Fitting a minibinder to an Hpt domain

How does a small helical protein grip a surface where greasy side chains lie among charged and polar ones? Covering a leucine sheds water favorably, but covering a charge is costly unless a partner takes the water's place. That is the problem posed by this largely helical site on an Hpt domain-containing protein from Nocardioides.

The target sequence, possibly one domain of the protein: MEAVDRAVLERLADELGDHEAVVEIVRGYLDLLPSRLDELDIDPATETGDEATRPRRLAAHTLKSGAMLLGASALAGAAEQVEHGGGSVEAVRVEARSAARDWRRWLANALARNPRHQ

The starting binder, 72 residues long: SKTPREIHLDILKDSLSVIDEVIGELVPEQIEIVKRGIEEVEKYGSPEALKQVVFGVMKLEEPLDEWIVENN

In silico complex, binder last:
Amino acid sequence: MEAVDRAVLERLADELGDHEAVVEIVRGYLDLLPSRLDELDIDPATETGDEATRPRRLAAHTLKSGAMLLGASALAGAAEQVEHGGGSVEAVRVEARSAARDWRRWLANALARNPRHQ
Amino acid sequence: SKTPREIHLDILKDSLSVIDEVIGELVPEQIEIVKRGIEEVEKYGSPEALKQVVFGVMKLEEPLDEWIVENN
């Protein structure tokens, strides 16, 4: 079973009228994914003057919403449980690895099917 | 059942609501810009406005301390 539903990505591209925008959105989400995962482990009370000024709840919600937008329902479910004080950060990491693999494969296929090297 | 536009807007509005609650006092003008974009999508269904909303939410989700320094 794939971690990313490609039909969700295609519907987003249709709604935006811009497949390139979805490529940029996916790339941007992948770039920020490691820092968002790290924020789930940070105790807010011990964090000062760094990237971790963002509350743990915001990081979990960010992972959930981005996953929903980009077709990773299992990742979204895991992040939602962590957002509400349950769940497992390790479960989020497992699902994020699976989604990231599928998002990277989708990006590679999108570039090959639509070579915009110009 | 919801349309793709309604689904996308629900996700983005929920994201903006949490962002506003957590950091809205730090970035009120940027929050307002995204809210106006959402209203434009709701009224006109503009793909350009929807793109602006998605990228606006993503920007607000970047590390806060870098964002605050950049905008002060």

Every structure and binding effect discussed here is predicted by computation, not measured. Each trial makes substitutions in the best binder so far, called the reference, and they carry forward only if the variant outranks it.

Q: Is the L50A variant a gain or a loss for binding, in your view?

A: A large predicted loss. Leu50, in the binder's third helix, rests against target Glu15 and Leu16, and with alanine the binder cannot be placed reliably. The leucine probably provides nonpolar cover that a methyl group cannot.

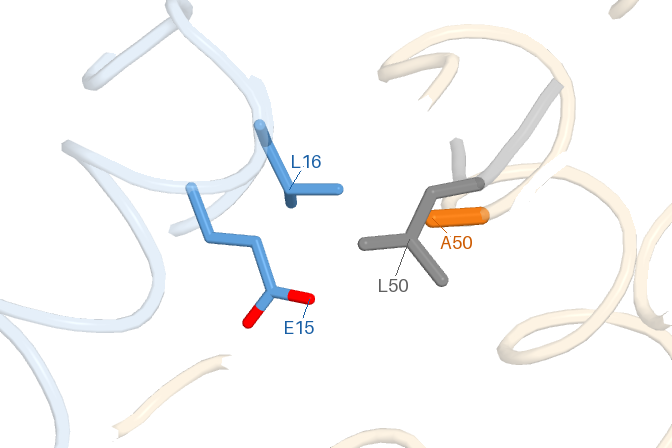
L50A beside target Glu15 and Leu16, with the old side chain gray, the new one orange and target residues blue. Throughout, dashed lines are the polar contacts of just the one model drawn; a bond that most other predictions lack is treated as absent in the text.

Q: With R5N, is binding tightened or loosened?

A: Loosened, by the look of the prediction. Arg5, in the binder's first helix, lies against target Glu15. Asparagine keeps that contact and adds a hydrogen bond involving backbone, but this apparently cannot replace a positive charge near the acid.

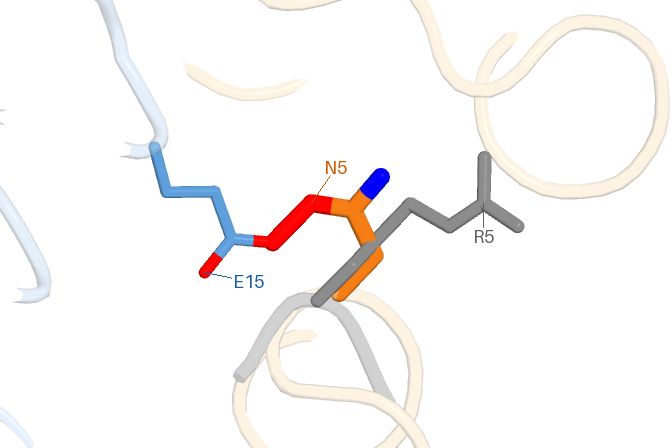
R5N beside target Glu15.

Q: What happens to binding when the binder carries K51Y?

A: Predicted binding deteriorates sharply. Lys51, in the binder's third helix, touches target Ala21 and forms a salt bridge with target Asp18. The variant has no dependable placement, perhaps because tyrosine removes the charge, adds a bulky ring, or both.

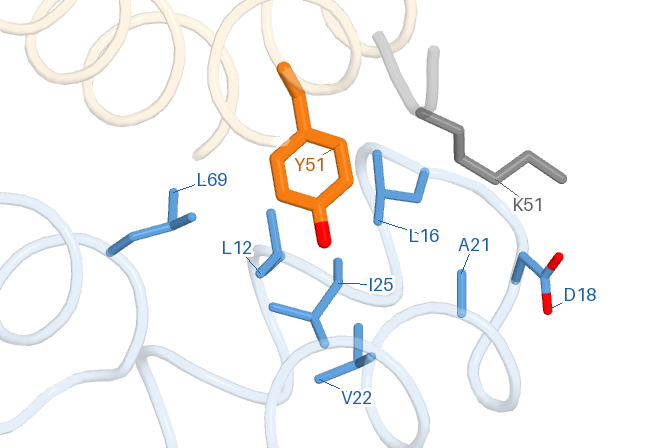
K51Y laid onto the earlier design's pose, near target residues including Asp18, Ala21 and Ile25.

Q: Were the binder to carry D14G+L64I, how would it fare?

A: Likely on par with the reference, as modelled, so neither is kept. Binder Asp14 hydrogen-bonds to target His61, and glycine preserves a bond through backbone, which may explain the tolerance. At binder position 64, neither leucine nor isoleucine touches the target consistently.

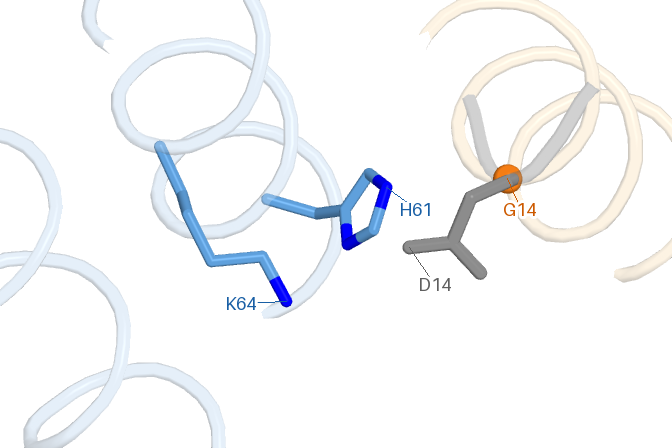
D14G beside target His61 and Lys64.

Q: Would R5E+L64M bind better or worse than the reference?

A: Far worse, in the prediction. Binder Glu5 puts a negative charge beside target Glu15, where arginine offers a positive one, while binder Met64, like leucine, makes no lasting contact. The binder shifts, and its Asp14 loses the bond to target His61. Repulsion is a plausible cause, but the methionine may contribute.

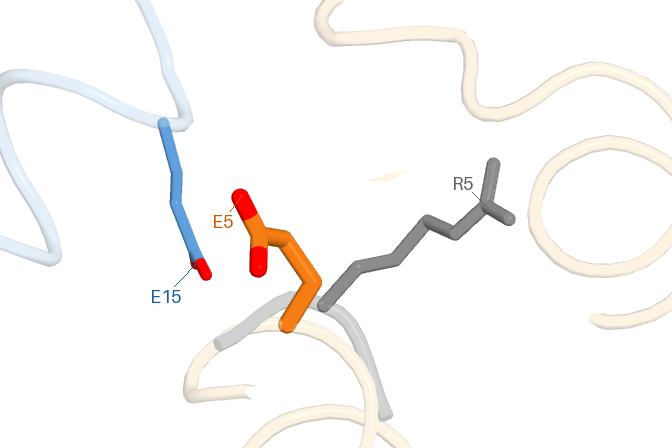
R5E beside target Glu15.

Q: Does L64E hurt binding?

A: Yes, it hurts predicted binding badly. Neither side chain holds the target steadily, yet the binder moves. Its Met58 gains target Tyr29, but its His8, Asp14 and Glu21 lose their respective links to target Glu15, His61 and Arg57. A charge here may disturb the binder's own helix packing.

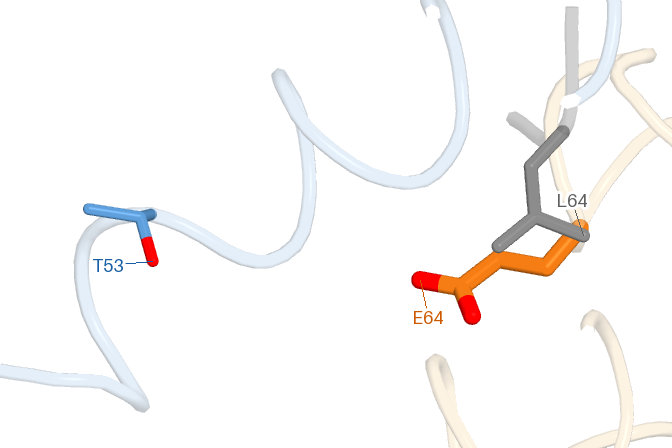
L64E with target Thr53.

Q: Would you call R5H+V54I a gain or a loss?

A: A computed loss. Binder His5 hydrogen-bonds to target Glu15, and binder Ile54 reaches target Leu16 as well as valine's partner, Ile25. Meanwhile, binder Lys51 no longer nestles against target Asp18. Histidine's mostly neutral ring or crowding by isoleucine could be responsible; this trial cannot separate them.

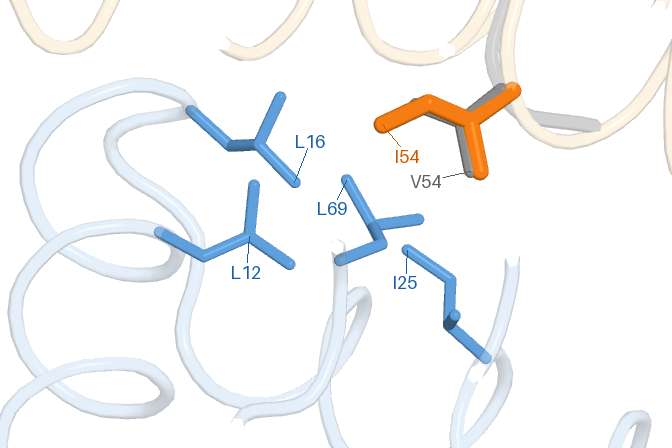
V54I among target Leu12, Leu16, Ile25 and Leu69.

Q: With E61Q, is the hold on the target tightened or loosened?

A: Tightened, by the prediction, and this variant becomes the reference. Binder Glu61 forms a salt bridge with target Arg36 and touches target Thr62; glutamine keeps Thr62 and meets target Leu32. Binder Asp65 takes over Arg36, despite nearing target Glu39, and binder Trp67 meets target Leu58. Binder Ser15 and Glu21 lose their bonds to target Ser65 and Arg57. A neutral amide may simply be cheaper to bury here than an acid.

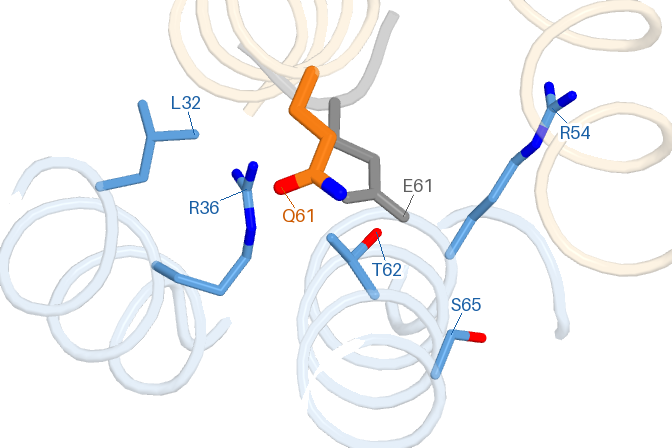
E61Q near target residues including Leu32, Arg36 and Thr62.

Q: What happens when the binder carries H8I+S15A?

A: Computed binding improves, and both substitutions join E61Q in the reference. Binder Ile8 keeps histidine's contacts with target Leu12 and Glu15 but gives up Leu69. Binder position 15 only grazes target His61 and Ser65, before and after. Isoleucine may suit the greasy Leu12, and alanine favors a helix, but neither can claim the credit alone.

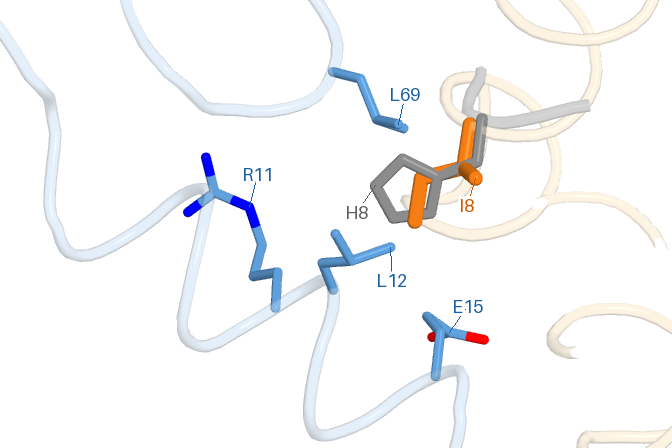
H8I among target Arg11, Leu12, Glu15 and Leu69.

Q: How would a binder carrying E21D fare?

A: It is expected to match the reference, which stays. Binder Glu21 now only brushes target Arg54, as does aspartate, so shortening it probably sacrifices little.

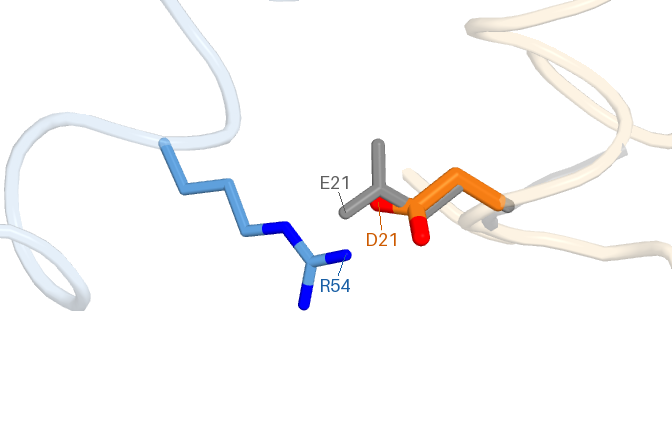
E21D beside target Arg54.

Q: Would R5K+P47A bind better or worse?

A: Neither; it is predicted to be about the same and is set aside. In this reference, binder Arg5 forms a salt bridge with target Glu15, and lysine does likewise. Binder Ala47 touches target Leu16 just as proline does. Both substitutions seem to preserve the relevant chemistry.

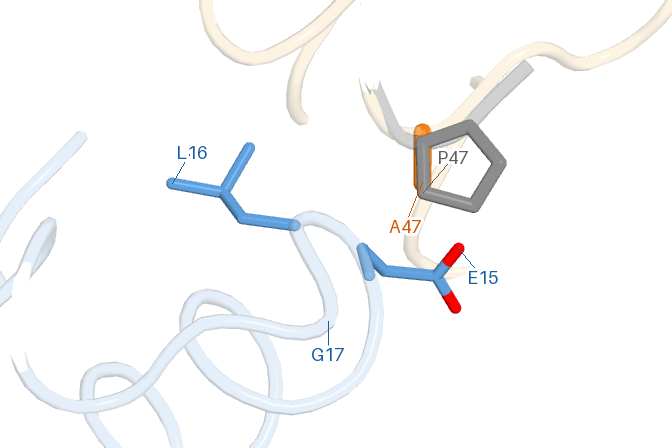
P47A beside target Glu15, Leu16 and Gly17.

Q: Does E21Q hurt the binder's grip?

A: No, modelled binding is essentially unchanged, and the reference stands. Glutamine, like glutamate, hardly reaches target Arg54, suggesting that this charge now contributes little.

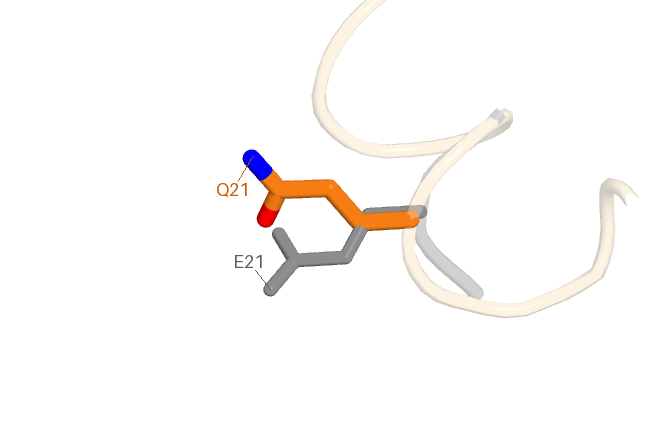
E21Q, with no target residue close enough to be drawn.

Q: In your view, is P47R a gain or a loss?

A: A wash in the prediction, so proline stays. Arginine retains the contact with target Leu16, adds target Glu15 and hydrogen-bonds to the backbone of target Asp14. The cost of restraining a flexible side chain may cancel these additions.

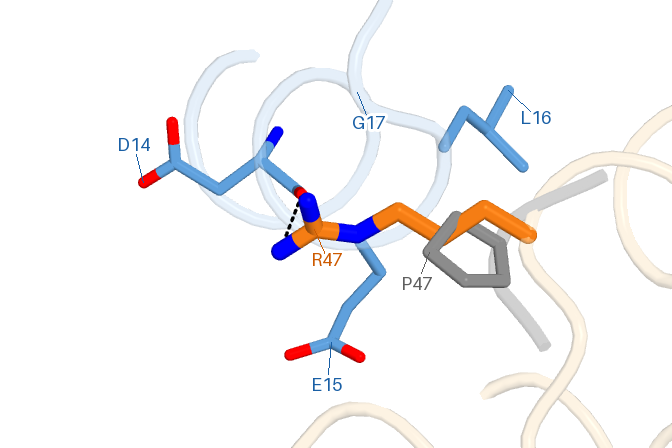
P47R beside target Asp14, Glu15, Leu16 and Gly17.

Q: Does L50W+Q61S tighten or loosen binding?

A: It loosens predicted binding greatly. Binder Trp50 still lies on target Glu15 and Leu16, but binder Pro4 and Pro47 lose those respective partners. Binder Ser61 keeps target Thr62 and adds a backbone-mediated hydrogen bond with target Arg36, while binder Lys51 and Met58 gain target Leu16 and Tyr29. Tryptophan may push its neighbors away, or serine may be too short; either could account for the loss.

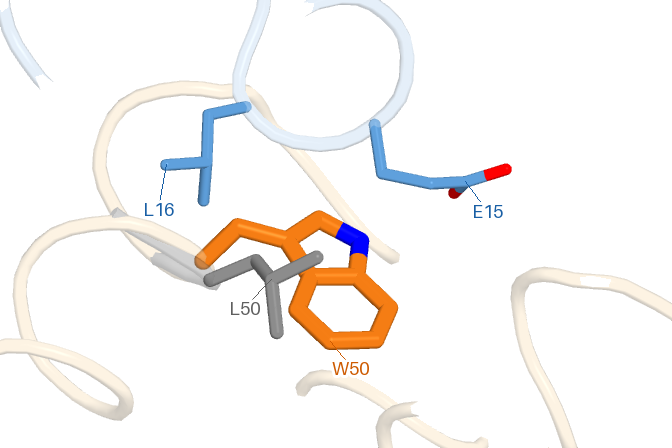
L50W beside target Glu15 and Leu16.

Q: What becomes of binding with A15Q?

A: It stays level in the model, so alanine remains. Glutamine turns a glancing contact with target Ser65 into a hydrogen bond. Binder Asp65 gains target Leu32 and Ser35, while binder Gln61 leaves target Thr62, and these changes may offset one another.

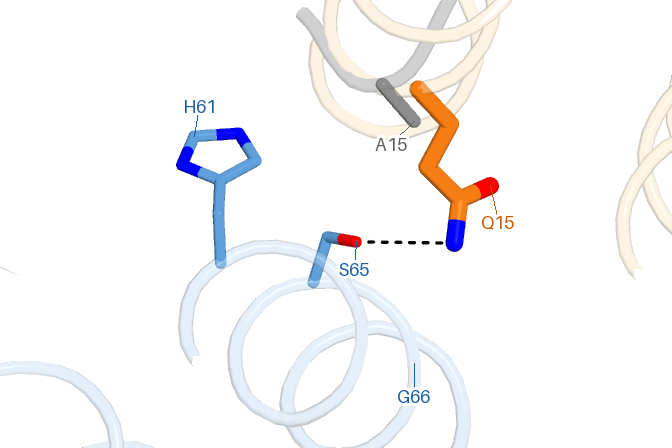
A15Q beside target His61, Ser65 and Gly66.

Q: Were the binder to carry L64F, how would it compare?

A: On par, as computed, so leucine stays. Binder Leu64 skims target Thr62, whereas phenylalanine settles against target Leu58 as binder Trp67 leaves it. One ring seems to stand in for another.

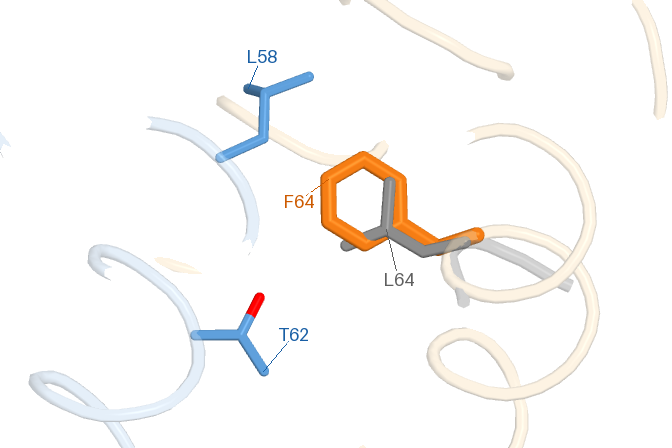
L64F beside target Leu58 and Thr62.

Q: Would P63S bind better or worse than the reference?

A: Better, by the prediction, and it is carried forward. Neither residue makes lasting contact with the target, but binder Met58 and Gln61 now both meet target Tyr29, the glutamine with a hydrogen bond. Binder Trp67 loses target Leu58. Proline lacks the backbone hydrogen that a helix uses for bonding, so replacing it may let the third helix seat more comfortably.

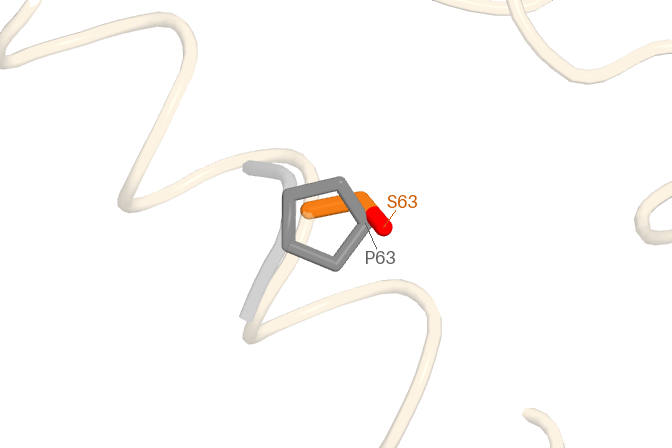
P63S, with no target residue close enough to be drawn.

Q: Does M58E hurt binding?

A: No, predicted binding hardly changes, and methionine stays. Binder Met58 lies across target Ile25, Gly28 and Tyr29. Glutamate scarcely meets them, and binder Gln61 no longer leans on that tyrosine. The contacts do not explain why this is tolerated.

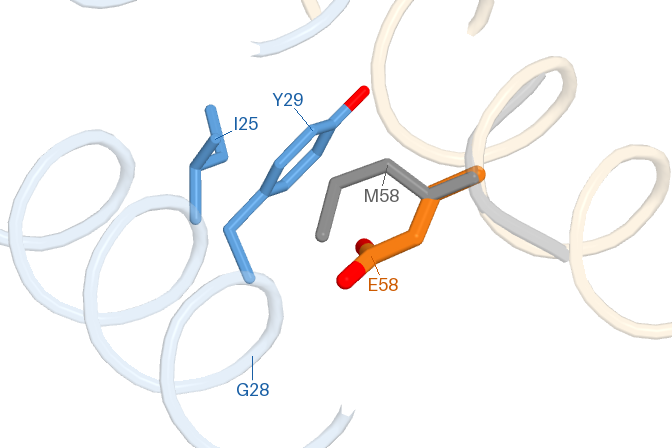
M58E beside target Ile25, Gly28 and Tyr29.

Q: Would you judge V69H a gain or a loss?

A: Seemingly neither in the prediction, so it is not adopted. Valine only grazes target Glu39, whereas histidine presses against it and forms a hydrogen bond. Binder Ile68 loses target Pp55, however, which may even the trade.

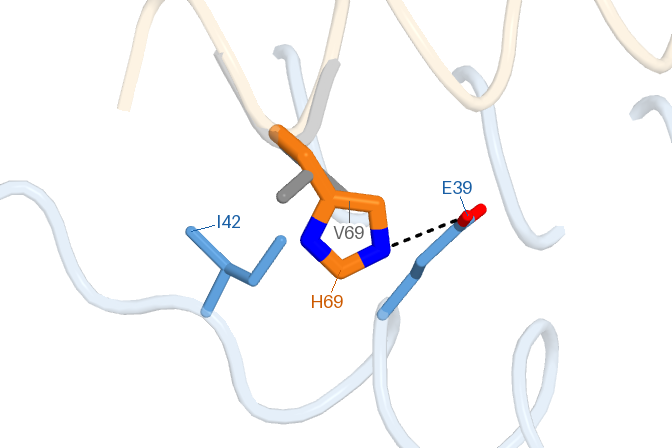
V69H beside target Glu39 and Ile42.

The best design overall carries H8I+S15A+E61Q+P63S. It is predicted to bind far better than the start, and its interface is modelled with confidence.

Its sequence: SKTPREIILDILKDALSVIDEVIGELVPEQIEIVKRGIEEVEKYGSPEALKQVVFGVMKLQESLDEWIVENN

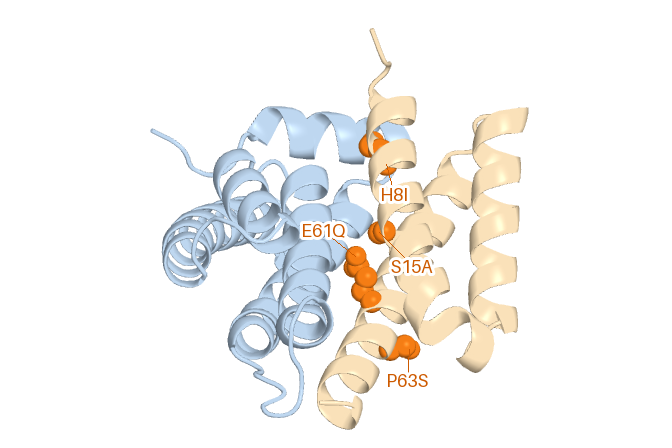
The final complex, with the target pale blue, the binder pale orange and side chains that differ from the start as orange spheres.

So what does this target want? Around its Glu15, Leu16 and Asp18, the predictions favor moderately sized nonpolar groups flanked by positive charges: binder Leu50, Lys51, and arginine or lysine at position 5. Binder Ile8 and Ala15 are favored as a pair. Binder Val54 and Phe55 cover target Ile25, while binder Ile11, Val18, Val22 and Ile68 extend the nonpolar contact, though none of these is tested alone.

Near target Tyr29 and Thr62, the predictions favor neutral, polar Gln61 on the binder, with its Asp65 pairing with target Arg36 and serine replacing its Pro63. Binder position 64 appears to need a hydrophobic residue, while positions 21, 47, 58 and 69 tolerate the substitutions tried without gaining from them.

On the binder, the predictions argue against shrinking Leu50 to alanine, exchanging Lys51 for tyrosine, removing the positive charge at position 5, placing an acid at 64, or combining Trp50 with Ser61. They also caution against trusting an added hydrogen bond, since several variants gain one with no improvement in predicted binding.